# Mutating a minibinder against a DUF3293 domain-containing protein

The target was a DUF3293 domain-containing protein from Christiangramia.

Target sequence: MKQELINAYYHTSYNIFEPPISIKIGQQNPQLDILLKNHHQSCWAYVTAYNPFSELLPDEENEERHCLLKDKLNEYPFLEGEGVGLDPSWNPEKSLLILGISETDAVKLGEYFQQNAIVVGRRKGQARLVLLK

Starting binder sequence: SIYEFAAEILKKEKKKVKGEGDYDLAERIKYMIEDIEFLIEDGLDDEVLLEKLKKNPEFLKILKENEKDEKAKKVLEEVEKVKKKQ

The predicted pose of the binder on its target:
């Protein structure tokens, strides 16, 4: 994995639309901790289905992949969001904050959608980058 | 309480497996302890807490491996009383 790609992950804002929360890798997020407490969950993962292997796809294909991701989450509460990097050539990626999912299961989900990385965390912990490749 | 018993058994098992060099398992047990502590903090009813604990097969395995301990035996008995309702 190139260091430039890792740096891009660390500069990405992992947003949730409602309630509005911005997650940053390496940081604890008190608003996220409140959300987890209200759902009685201790862990979370932030996952996108967009742009497998970090290769740009047409918007229509990415939207279909996003819908498929939601279809796979029958047992988990999730919230809509988007990952936004600093590179203006890279459109925001629709993403889901998934509550109560184990890191093991989140890894499997990210691998199913051919993602290079996911973000995970626990209540009162720091958001952590998990490399899948 | 049953949760204090469960946490006590998990803390003992964590110490044992860490001493054996299984740091990955010790870390997973740490998270199980944290999960119990968060559920207690959230004020959930005993039945709801036991249902959540029953769904963790690694937790159940640890209890069974320690069933000679009276506290682990009591936790197992309470978990097994919780019937699937759905």
């Amino acid at each position: 994995m190139k260091q430039e790609l890792i740096n891009a992950y660390y500069h990405t804002s992992y947003n949730i639309f409602e309630p509005p929360i911005s997650i940053k890798i390496g940081q604890q997020n008190p608003q996220l901790d409140i959300l987890l407490k209200n759902h009685h969950q201790s862990c979370w993962a932030y996952v996108t289905a967009y742009n497998p292997f970090s290769e740009l796809l047409p918007d229509e294909e990415n939207e279909e992949r996003h819908c498929l991701l939601k279809d796979k989450l029958n047992e988990y509460p999730f919230l809509e969001g988007e990952g936004v990097g600093l590179d203006p050539s890279w459109n925001p990626e629709k993403s889901l904050l998934i509550l109560g999912i184990s890191e093991t299961d989140a890894v499997k989900l990210g691998e199913y959608f051919q993602q290079n990385a996911i973000v995970v965390g626990r209540r009162k912990g720091q958001a952590r980058l998990v490399l899948l490749k | 309480s049953i949760y204090e018993f469960a946490a006590e058994i998990l803390k003992k098992e964590k110490k044992k497996v860490k001493g054996e060099g299984d740091y990955d398992l010790a870390e997973r047990i740490k998270y199980m302890i944290e999960d119990i502590e968060f559920l207690i903090e959230d004020g959930l009813d005993d039945e709801v807490l036991l249902e959540k604990l029953k769904k963790n097969p690694e937790f159940l395995k640890i209890l069974k491996e320690n069933e000679k301990d009276e506290k682990a035996k009591k936790v197992l008995e309470e978990v097994e009383k919780v019937k699937k309702k759905q």

All structures and outcomes here come from computed predictions of the interface, and none was measured.

1. The first variant combined Ala7Leu, Tyr31Asn and Pro57Lys. Tyr31, on binder helix 2, had rested against target Arg122 and formed a backbone hydrogen bond to it, while Ala7 and Pro57 had no lasting contacts. The variant scored above the starting design and became the parent sequence. Asn31 kept both interactions and added a hydrogen bond to Arg122, whereas Leu7 and Lys57 remained unengaged. A small amide may suit the arginine's hydrogen bond donors, although this mutation was not tested alone.

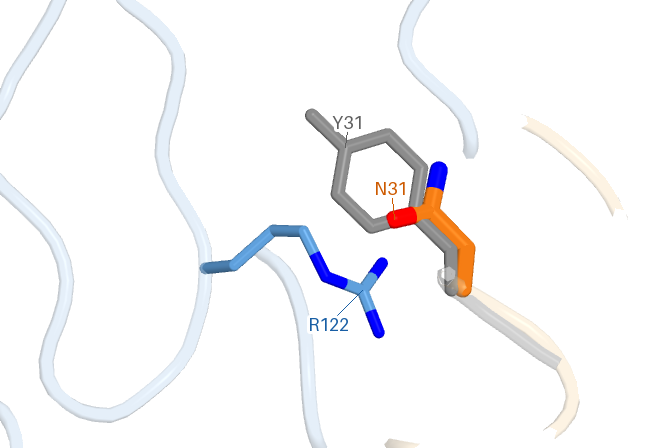
Tyr31Asn beside target Arg122, with the old side chain in gray, the new one in orange and the target in blue. These views use one predicted model apiece and draw its polar contacts as dashes; the discussion ignores those that don't recur across predictions.

2. Glu34Asp, Lys52Trp and Glu67Lys came next. Glu34 on helix 2 had formed a salt bridge with target Arg122, Lys52 on helix 3 had grazed target His40, and loop residue Glu67 had no regular partner. Predicted binding was reduced, and the parent sequence was kept. The binder shifted, Asp34 scarcely reached Arg122, and neither Trp52 nor Lys67 engaged the target. Aspartate's shorter reach plausibly cost the salt bridge.

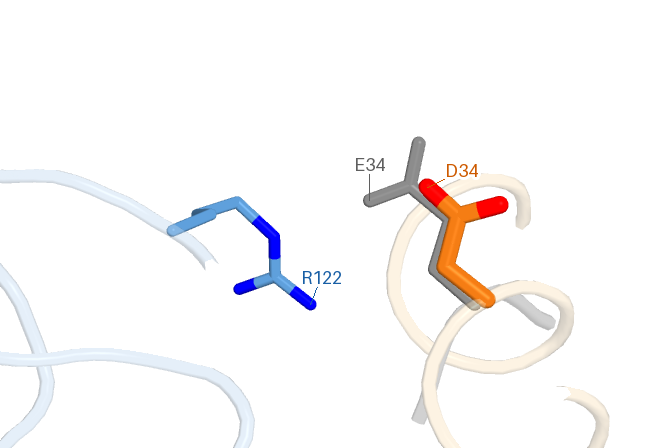
Glu34Asp beside target Arg122.

3. This variant carried Asn31Arg, Glu41Asp and Leu44Ile. Asn31 had hydrogen-bonded to target Arg122, Glu41 on helix 2 had paired with target Lys124, and loop residue Leu44 had leaned on target His40. It underperformed the parent sequence in silico. Ile44 preserved its contact, but Arg31 put a positive charge beside Arg122, Asp41 only brushed target Lys37, and binder Phe38 lost its packing against Lys124. Charge repulsion and the missing salt bridge probably both contributed.

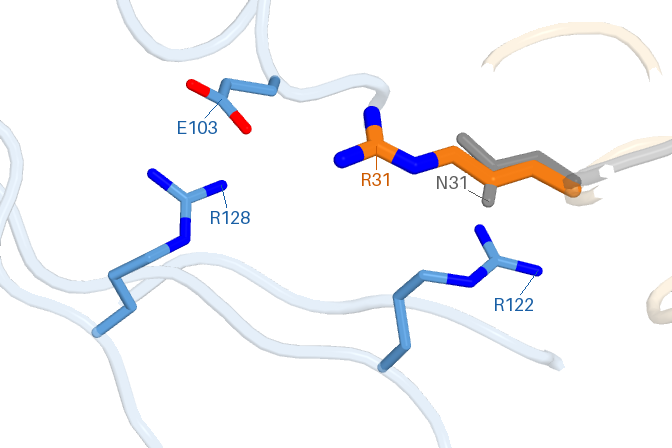
Asn31Arg with target Glu103, Arg122 and Arg128.

4. Phe38Tyr, Glu41Gln and Leu44Gln were introduced together. Phe38 on helix 2 had lain across target Ser42, Arg123 and Lys124, with Glu41 bridging to that lysine and Leu44 touching target His40. The variant scored far below the parent sequence and could not be placed reliably on the target. Losing a charge while making two hydrophobic side chains more polar may have been responsible.

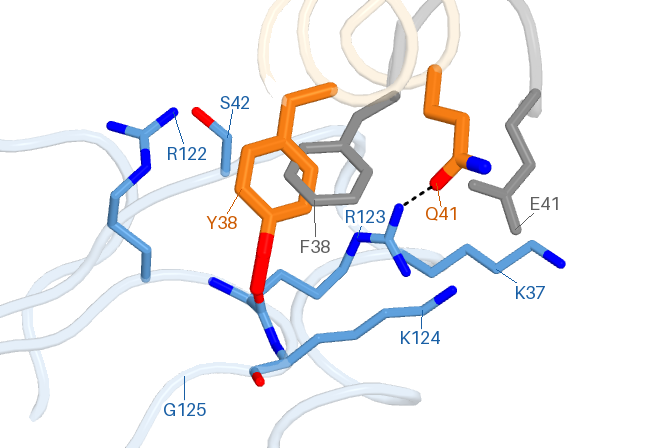
Phe38Tyr and Glu41Gln near target Ser42, Arg123 and Lys124.

5. The next mutations were Asp35Thr, Leu39Gln and Leu44Tyr. Asp35 on helix 2 had made a hydrogen bond to target Ser42 and a salt bridge with target Arg122, while both leucines met target His40, Leu39 only faintly. Predicted affinity was much lower, and no dependable binding arrangement emerged. Threonine cannot supply aspartate's charge, which offers one possible explanation.

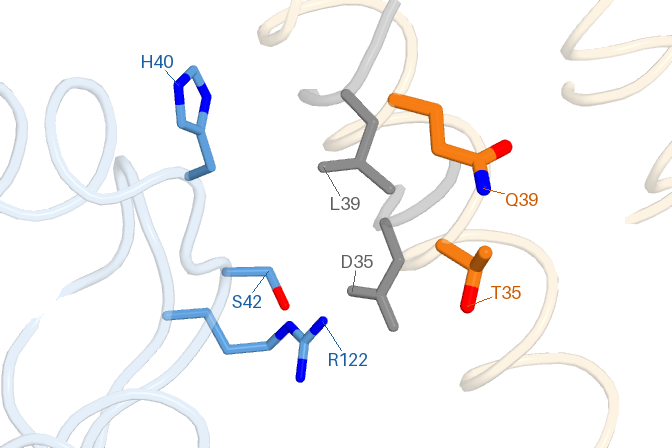
Asp35Thr and Leu39Gln with target His40, Ser42 and Arg122.

6. Leu39Met on helix 2 was combined with Val48Ala and Lys52Trp on helix 3. Leu39 and Lys52 had only skimmed target His40, and Val48 had no persistent contact. This variant greatly outperformed the parent sequence in silico and replaced it. Met39 packed against His40, Trp52 hydrogen-bonded to that residue's backbone, and Ala48 stayed unengaged. The binder also moved, so that its Asp24 paired with target Lys108 and its Glu27 reached target Ser102 and the Glu103 backbone. In exchange, Asp35 lost its salt bridge with target Arg122, and Asn31 lost its packing and backbone hydrogen bond there. Flexible methionine and the indole NH of tryptophan may together have favored the new position. Trp52 had made no such bond in variant 2, so its value probably depended on the accompanying mutations.

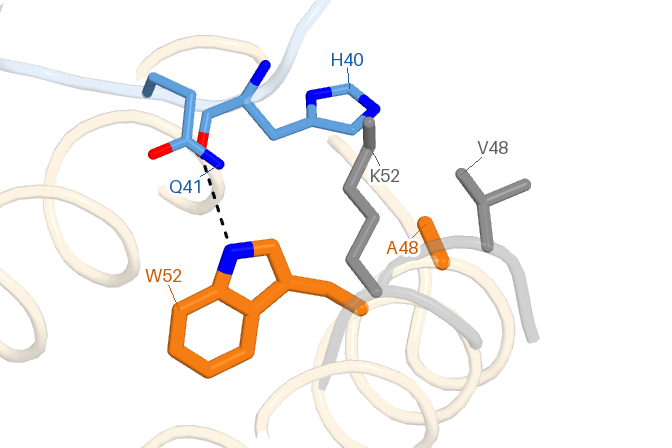
Lys52Trp and Val48Ala near target His40 and Gln41, with the old binder superimposed on the new pose.

7. Asp24Thr, Asn31Trp and Asp42Trp altered sites along helix 2. Asp24 had paired with target Lys108, Asn31 had touched target Cys43 and bonded to Arg122, and Asp42 had rested on target Lys37 while bridging to Arg123. Predicted binding was sharply reduced relative to the new parent sequence, leaving the binder's placement uncertain. Removing acids that faced basic residues, while adding bulky rings, was a likely cause.

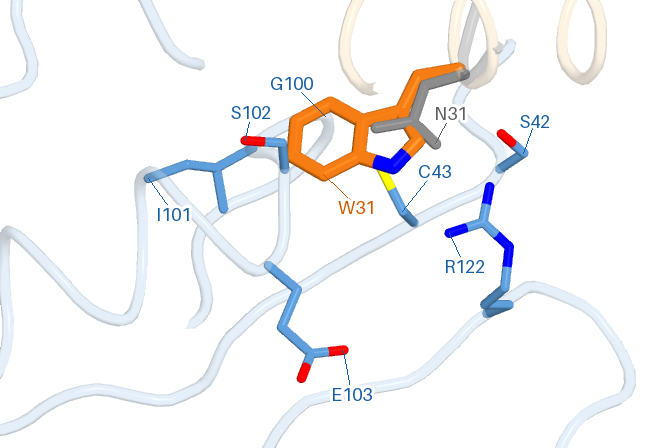
Asn31Trp, overlaid on the parent pose, near target Ser42, Cys43 and Arg122.

8. Another variant contained Asp35Glu, Phe38His and Leu44Lys. Asp35 had packed against target Gln41 and hydrogen-bonded to the backbone and side chain of target Ser42. Phe38 had covered target Ser42, Arg123 and Lys124, and Leu44 had lightly touched target His40. The variant scored far below the parent sequence, without a trustworthy model of the complex. A longer acid may have misfitted the serine, and histidine offers less nonpolar surface than phenylalanine.

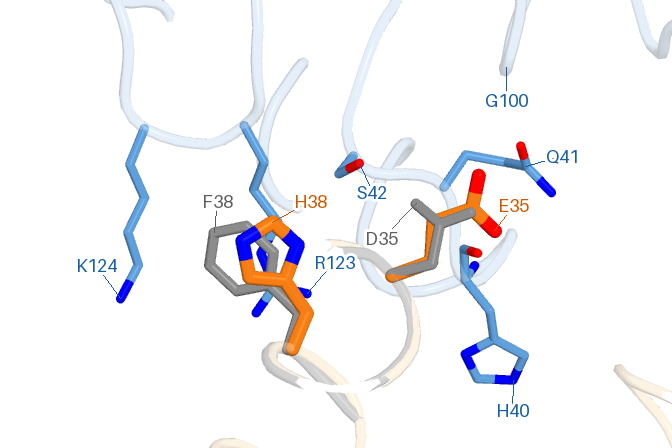
Asp35Glu and Phe38His, overlaid on the parent pose, near target Gln41, Ser42, Arg123 and Lys124.

9. Glu27Gln, Phe38Trp and Glu41Asn followed. Glu27 on helix 2 had packed against target Ser102 and hydrogen-bonded to the target backbone at Glu103 and Thr104, as well as to the threonine's side chain. Phe38 and Glu41 had both engaged target Lys124. Predicted affinity was far lower, and the contacts could not be assigned with confidence. Carboxylates suit the exposed backbone NH groups at the start of a helix, as here on the target, so neutralizing Glu27 may have compounded the loss of Glu41's charge.

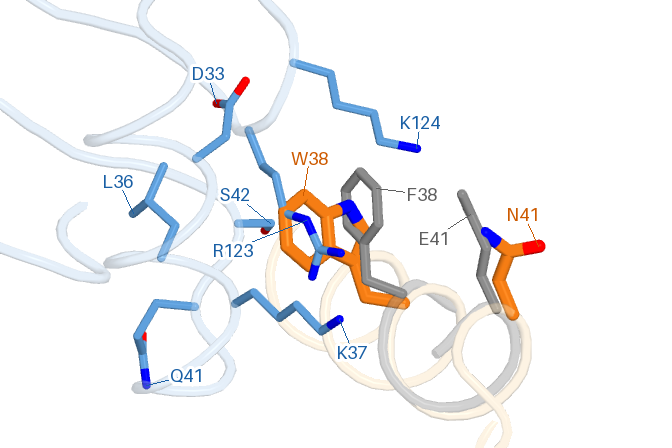
Phe38Trp and Glu41Asn, overlaid on the parent pose, near target Lys37, Ser42, Arg123 and Lys124.

10. Glu27Asp and Glu34Asp were joined by Glu70Pro on helix 5. Glu27 had engaged target Ser102 through Thr104, Glu34 had touched target Ser42 and paired with Arg122, and Glu70 had no stable contact. The variant underperformed the parent sequence in silico. Asp27 held only Thr104, Asp34 kept only its salt bridge, and Pro70 found no partner. Binder Asp24, Asn31 and Ala48 gained packing, but Met39 and Trp52 lost their hold on target His40, as did Asp35 on target Gln41. Side-chain length therefore seemed to matter even with charge conserved.

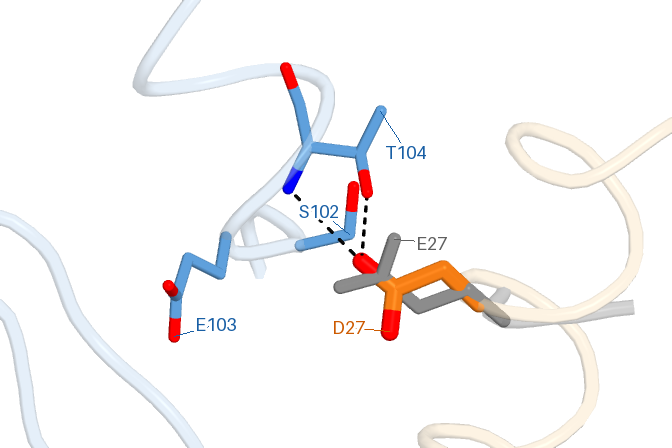
Glu27Asp with target Ser102, Glu103 and Thr104.

11. Glu34Ser, Phe38Leu and Asp42Tyr changed successive turns of helix 2. The two acids had paired with target Arg122 and Arg123, respectively, flanking Phe38 on its patch of the target. Predicted binding was greatly reduced, with no well-defined docking position. Neither serine nor tyrosine could replace a salt bridge, and leucine probably imitated the flat ring poorly.

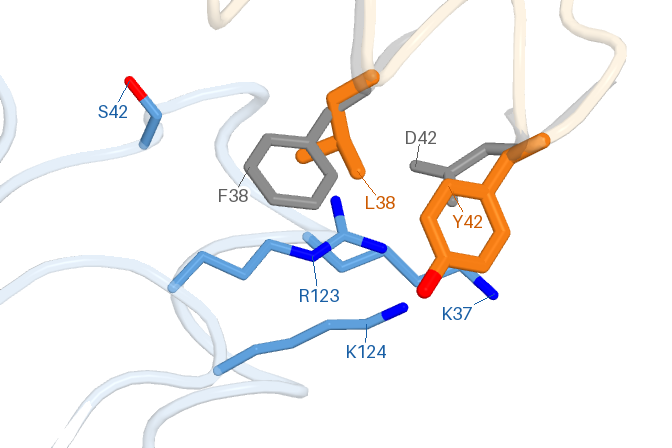
Phe38Leu and Asp42Tyr, overlaid on the parent pose, with target Lys37, Ser42, Arg123 and Lys124.

12. Glu27Asn, Glu34Asp and Phe38Tyr replaced residues that had contacted, in turn, the target's Ser102 to Thr104 segment, its Ser42 and Arg122, and its Ser42, Arg123 and Lys124. The variant scored far below the parent sequence. Tyr38 retained the packing and added a hydrogen bond to the Arg123 backbone, but the binder shifted, Asn27 disengaged and Asp34 hardly met Arg122. Binder Asp24 and Arg28 lost their salt bridges, although Asp35 regained one with Arg122. The contacts pointed more toward the shortened side chains than toward the tyrosine.

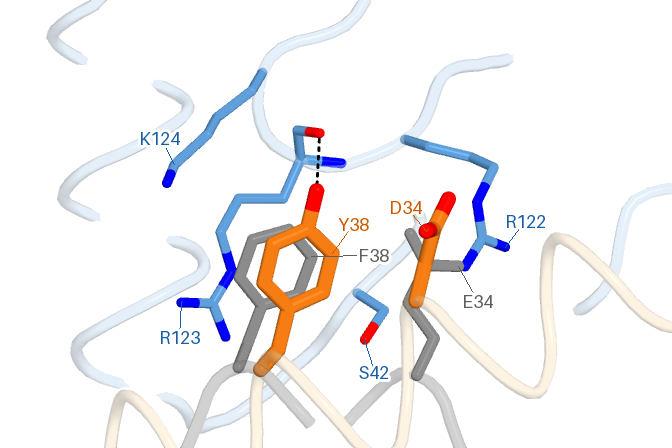
Phe38Tyr and Glu34Asp with target Ser42, Arg122, Arg123 and Lys124.

13. Glu27Arg, Asp35Glu and Phe38Pro were tested together. Glu27 had bonded to target Glu103 and Thr104, while Asp35 and Phe38 had both contacted target Ser42. Predicted affinity was much lower, and the binding geometry was unresolved. Arginine is a poor partner for backbone NH groups, and proline may also have distorted helix 2.

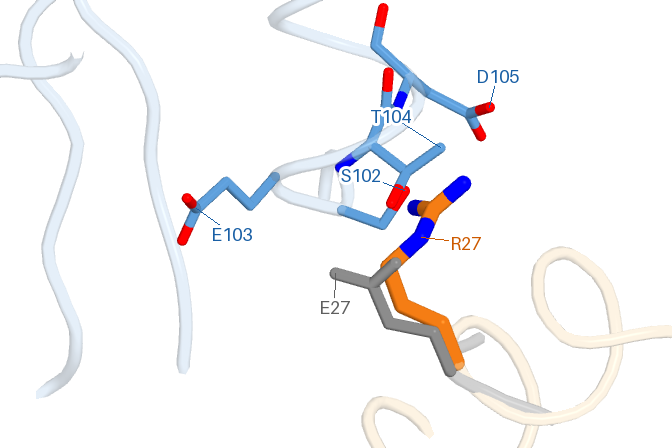
Glu27Arg, overlaid on the parent pose, with target Ser102, Glu103, Thr104 and Asp105.

14. Arg28Tyr, Asn31Val and Asp35Tyr also fell on helix 2. Arg28 had formed a salt bridge with target Asp105, and Asn31 and Asp35 had hydrogen-bonded to target Arg122 and Ser42, respectively. In silico, the variant underperformed the parent sequence by a wide margin and yielded no credible complex. The more hydrophobic replacements probably could not reproduce this polar network.

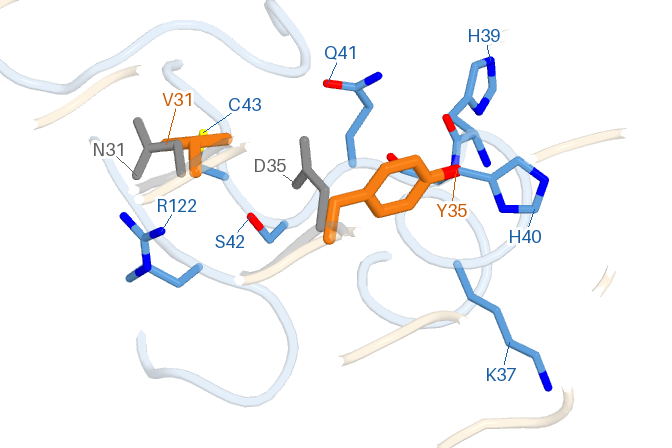
Asp35Tyr and Asn31Val, overlaid on the parent pose, near target Gln41, Ser42, Cys43 and Arg122.

15. Arg28Thr and Glu34Asp were combined with Lys57Tyr on helix 4. The original residues had made salt bridges with target Asp105, Arg122 and Glu75, respectively. Predicted binding was strongly reduced. Thr28 and Tyr57 had no lasting partners, and Asp34 merely grazed Arg122. The binder moved, restoring earlier contacts of its Asn31 and Asp35 with Arg122 while losing interactions through its Asp24 and Glu27. The removed salt bridges may collectively have steadied the parent's orientation.

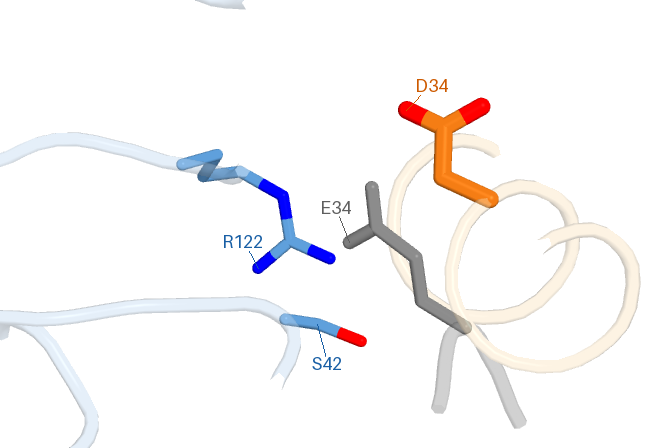
Glu34Asp with target Ser42 and Arg122.

16. This variant carried Glu34Asn, Phe38Trp and Lys57Ile. Glu34 and Lys57 had paired with target Arg122 and Glu75, and Phe38 had lain against target Ser42, Arg123 and Lys124. It scored far below the parent sequence, and its position on the target was unreliable. Lost charge pairing and an oversized ring were both plausible causes.

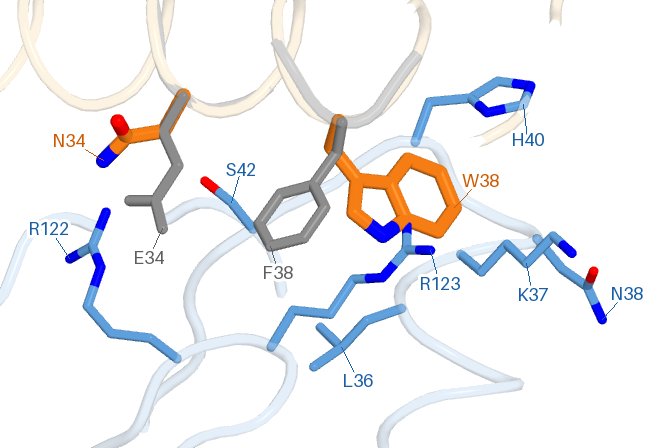
Phe38Trp and Glu34Asn, overlaid on the parent pose, near target Ser42, Arg122 and Arg123.

Variant 6 was the best design overall and scored far above the start, with a confidently predicted interface. It carried Ala7Leu, Tyr31Asn and Pro57Lys from variant 1, together with Leu39Met, Val48Ala and Lys52Trp.

Final binder sequence: SIYEFALEILKKEKKKVKGEGDYDLAERIKNMIEDIEFMIEDGLDDEALLEWLKKNKEFLKILKENEKDEKAKKVLEEVEKVKKKQ

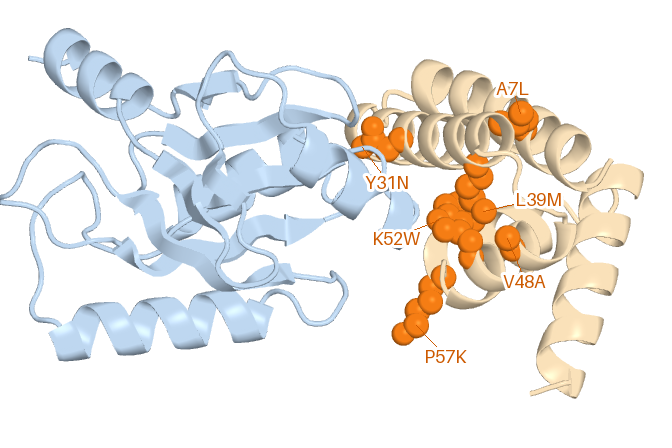
The final complex, with the target in pale blue, the binder in pale orange and side chains that differ from the start as orange spheres.

The predictions favored a binder whose helix 2 presents a largely acidic face, with Asp24, Glu34, Glu41 and Asp42 meeting target Lys108, Arg122, Lys124 and Arg123, respectively. Positive charges at binder positions 28 and 57 complemented target Asp105 and Glu75. Length appeared important as well: the preferred design had glutamate at 27, reaching the target backbone at Glu103 and Thr104, and at 34, but aspartate at 35 against target Ser42. A small amide at 31 and phenylalanine at 38 completed that face, while methionine at 39 and tryptophan at 52 engaged target His40.

The predictions disfavored variants that neutralized or resized the interface acids, put a bulky or positive residue at 31, removed the positive charges at 28 and 57, or replaced Phe38. Because every mutation arrived with others, each preference remains an inference from combinations.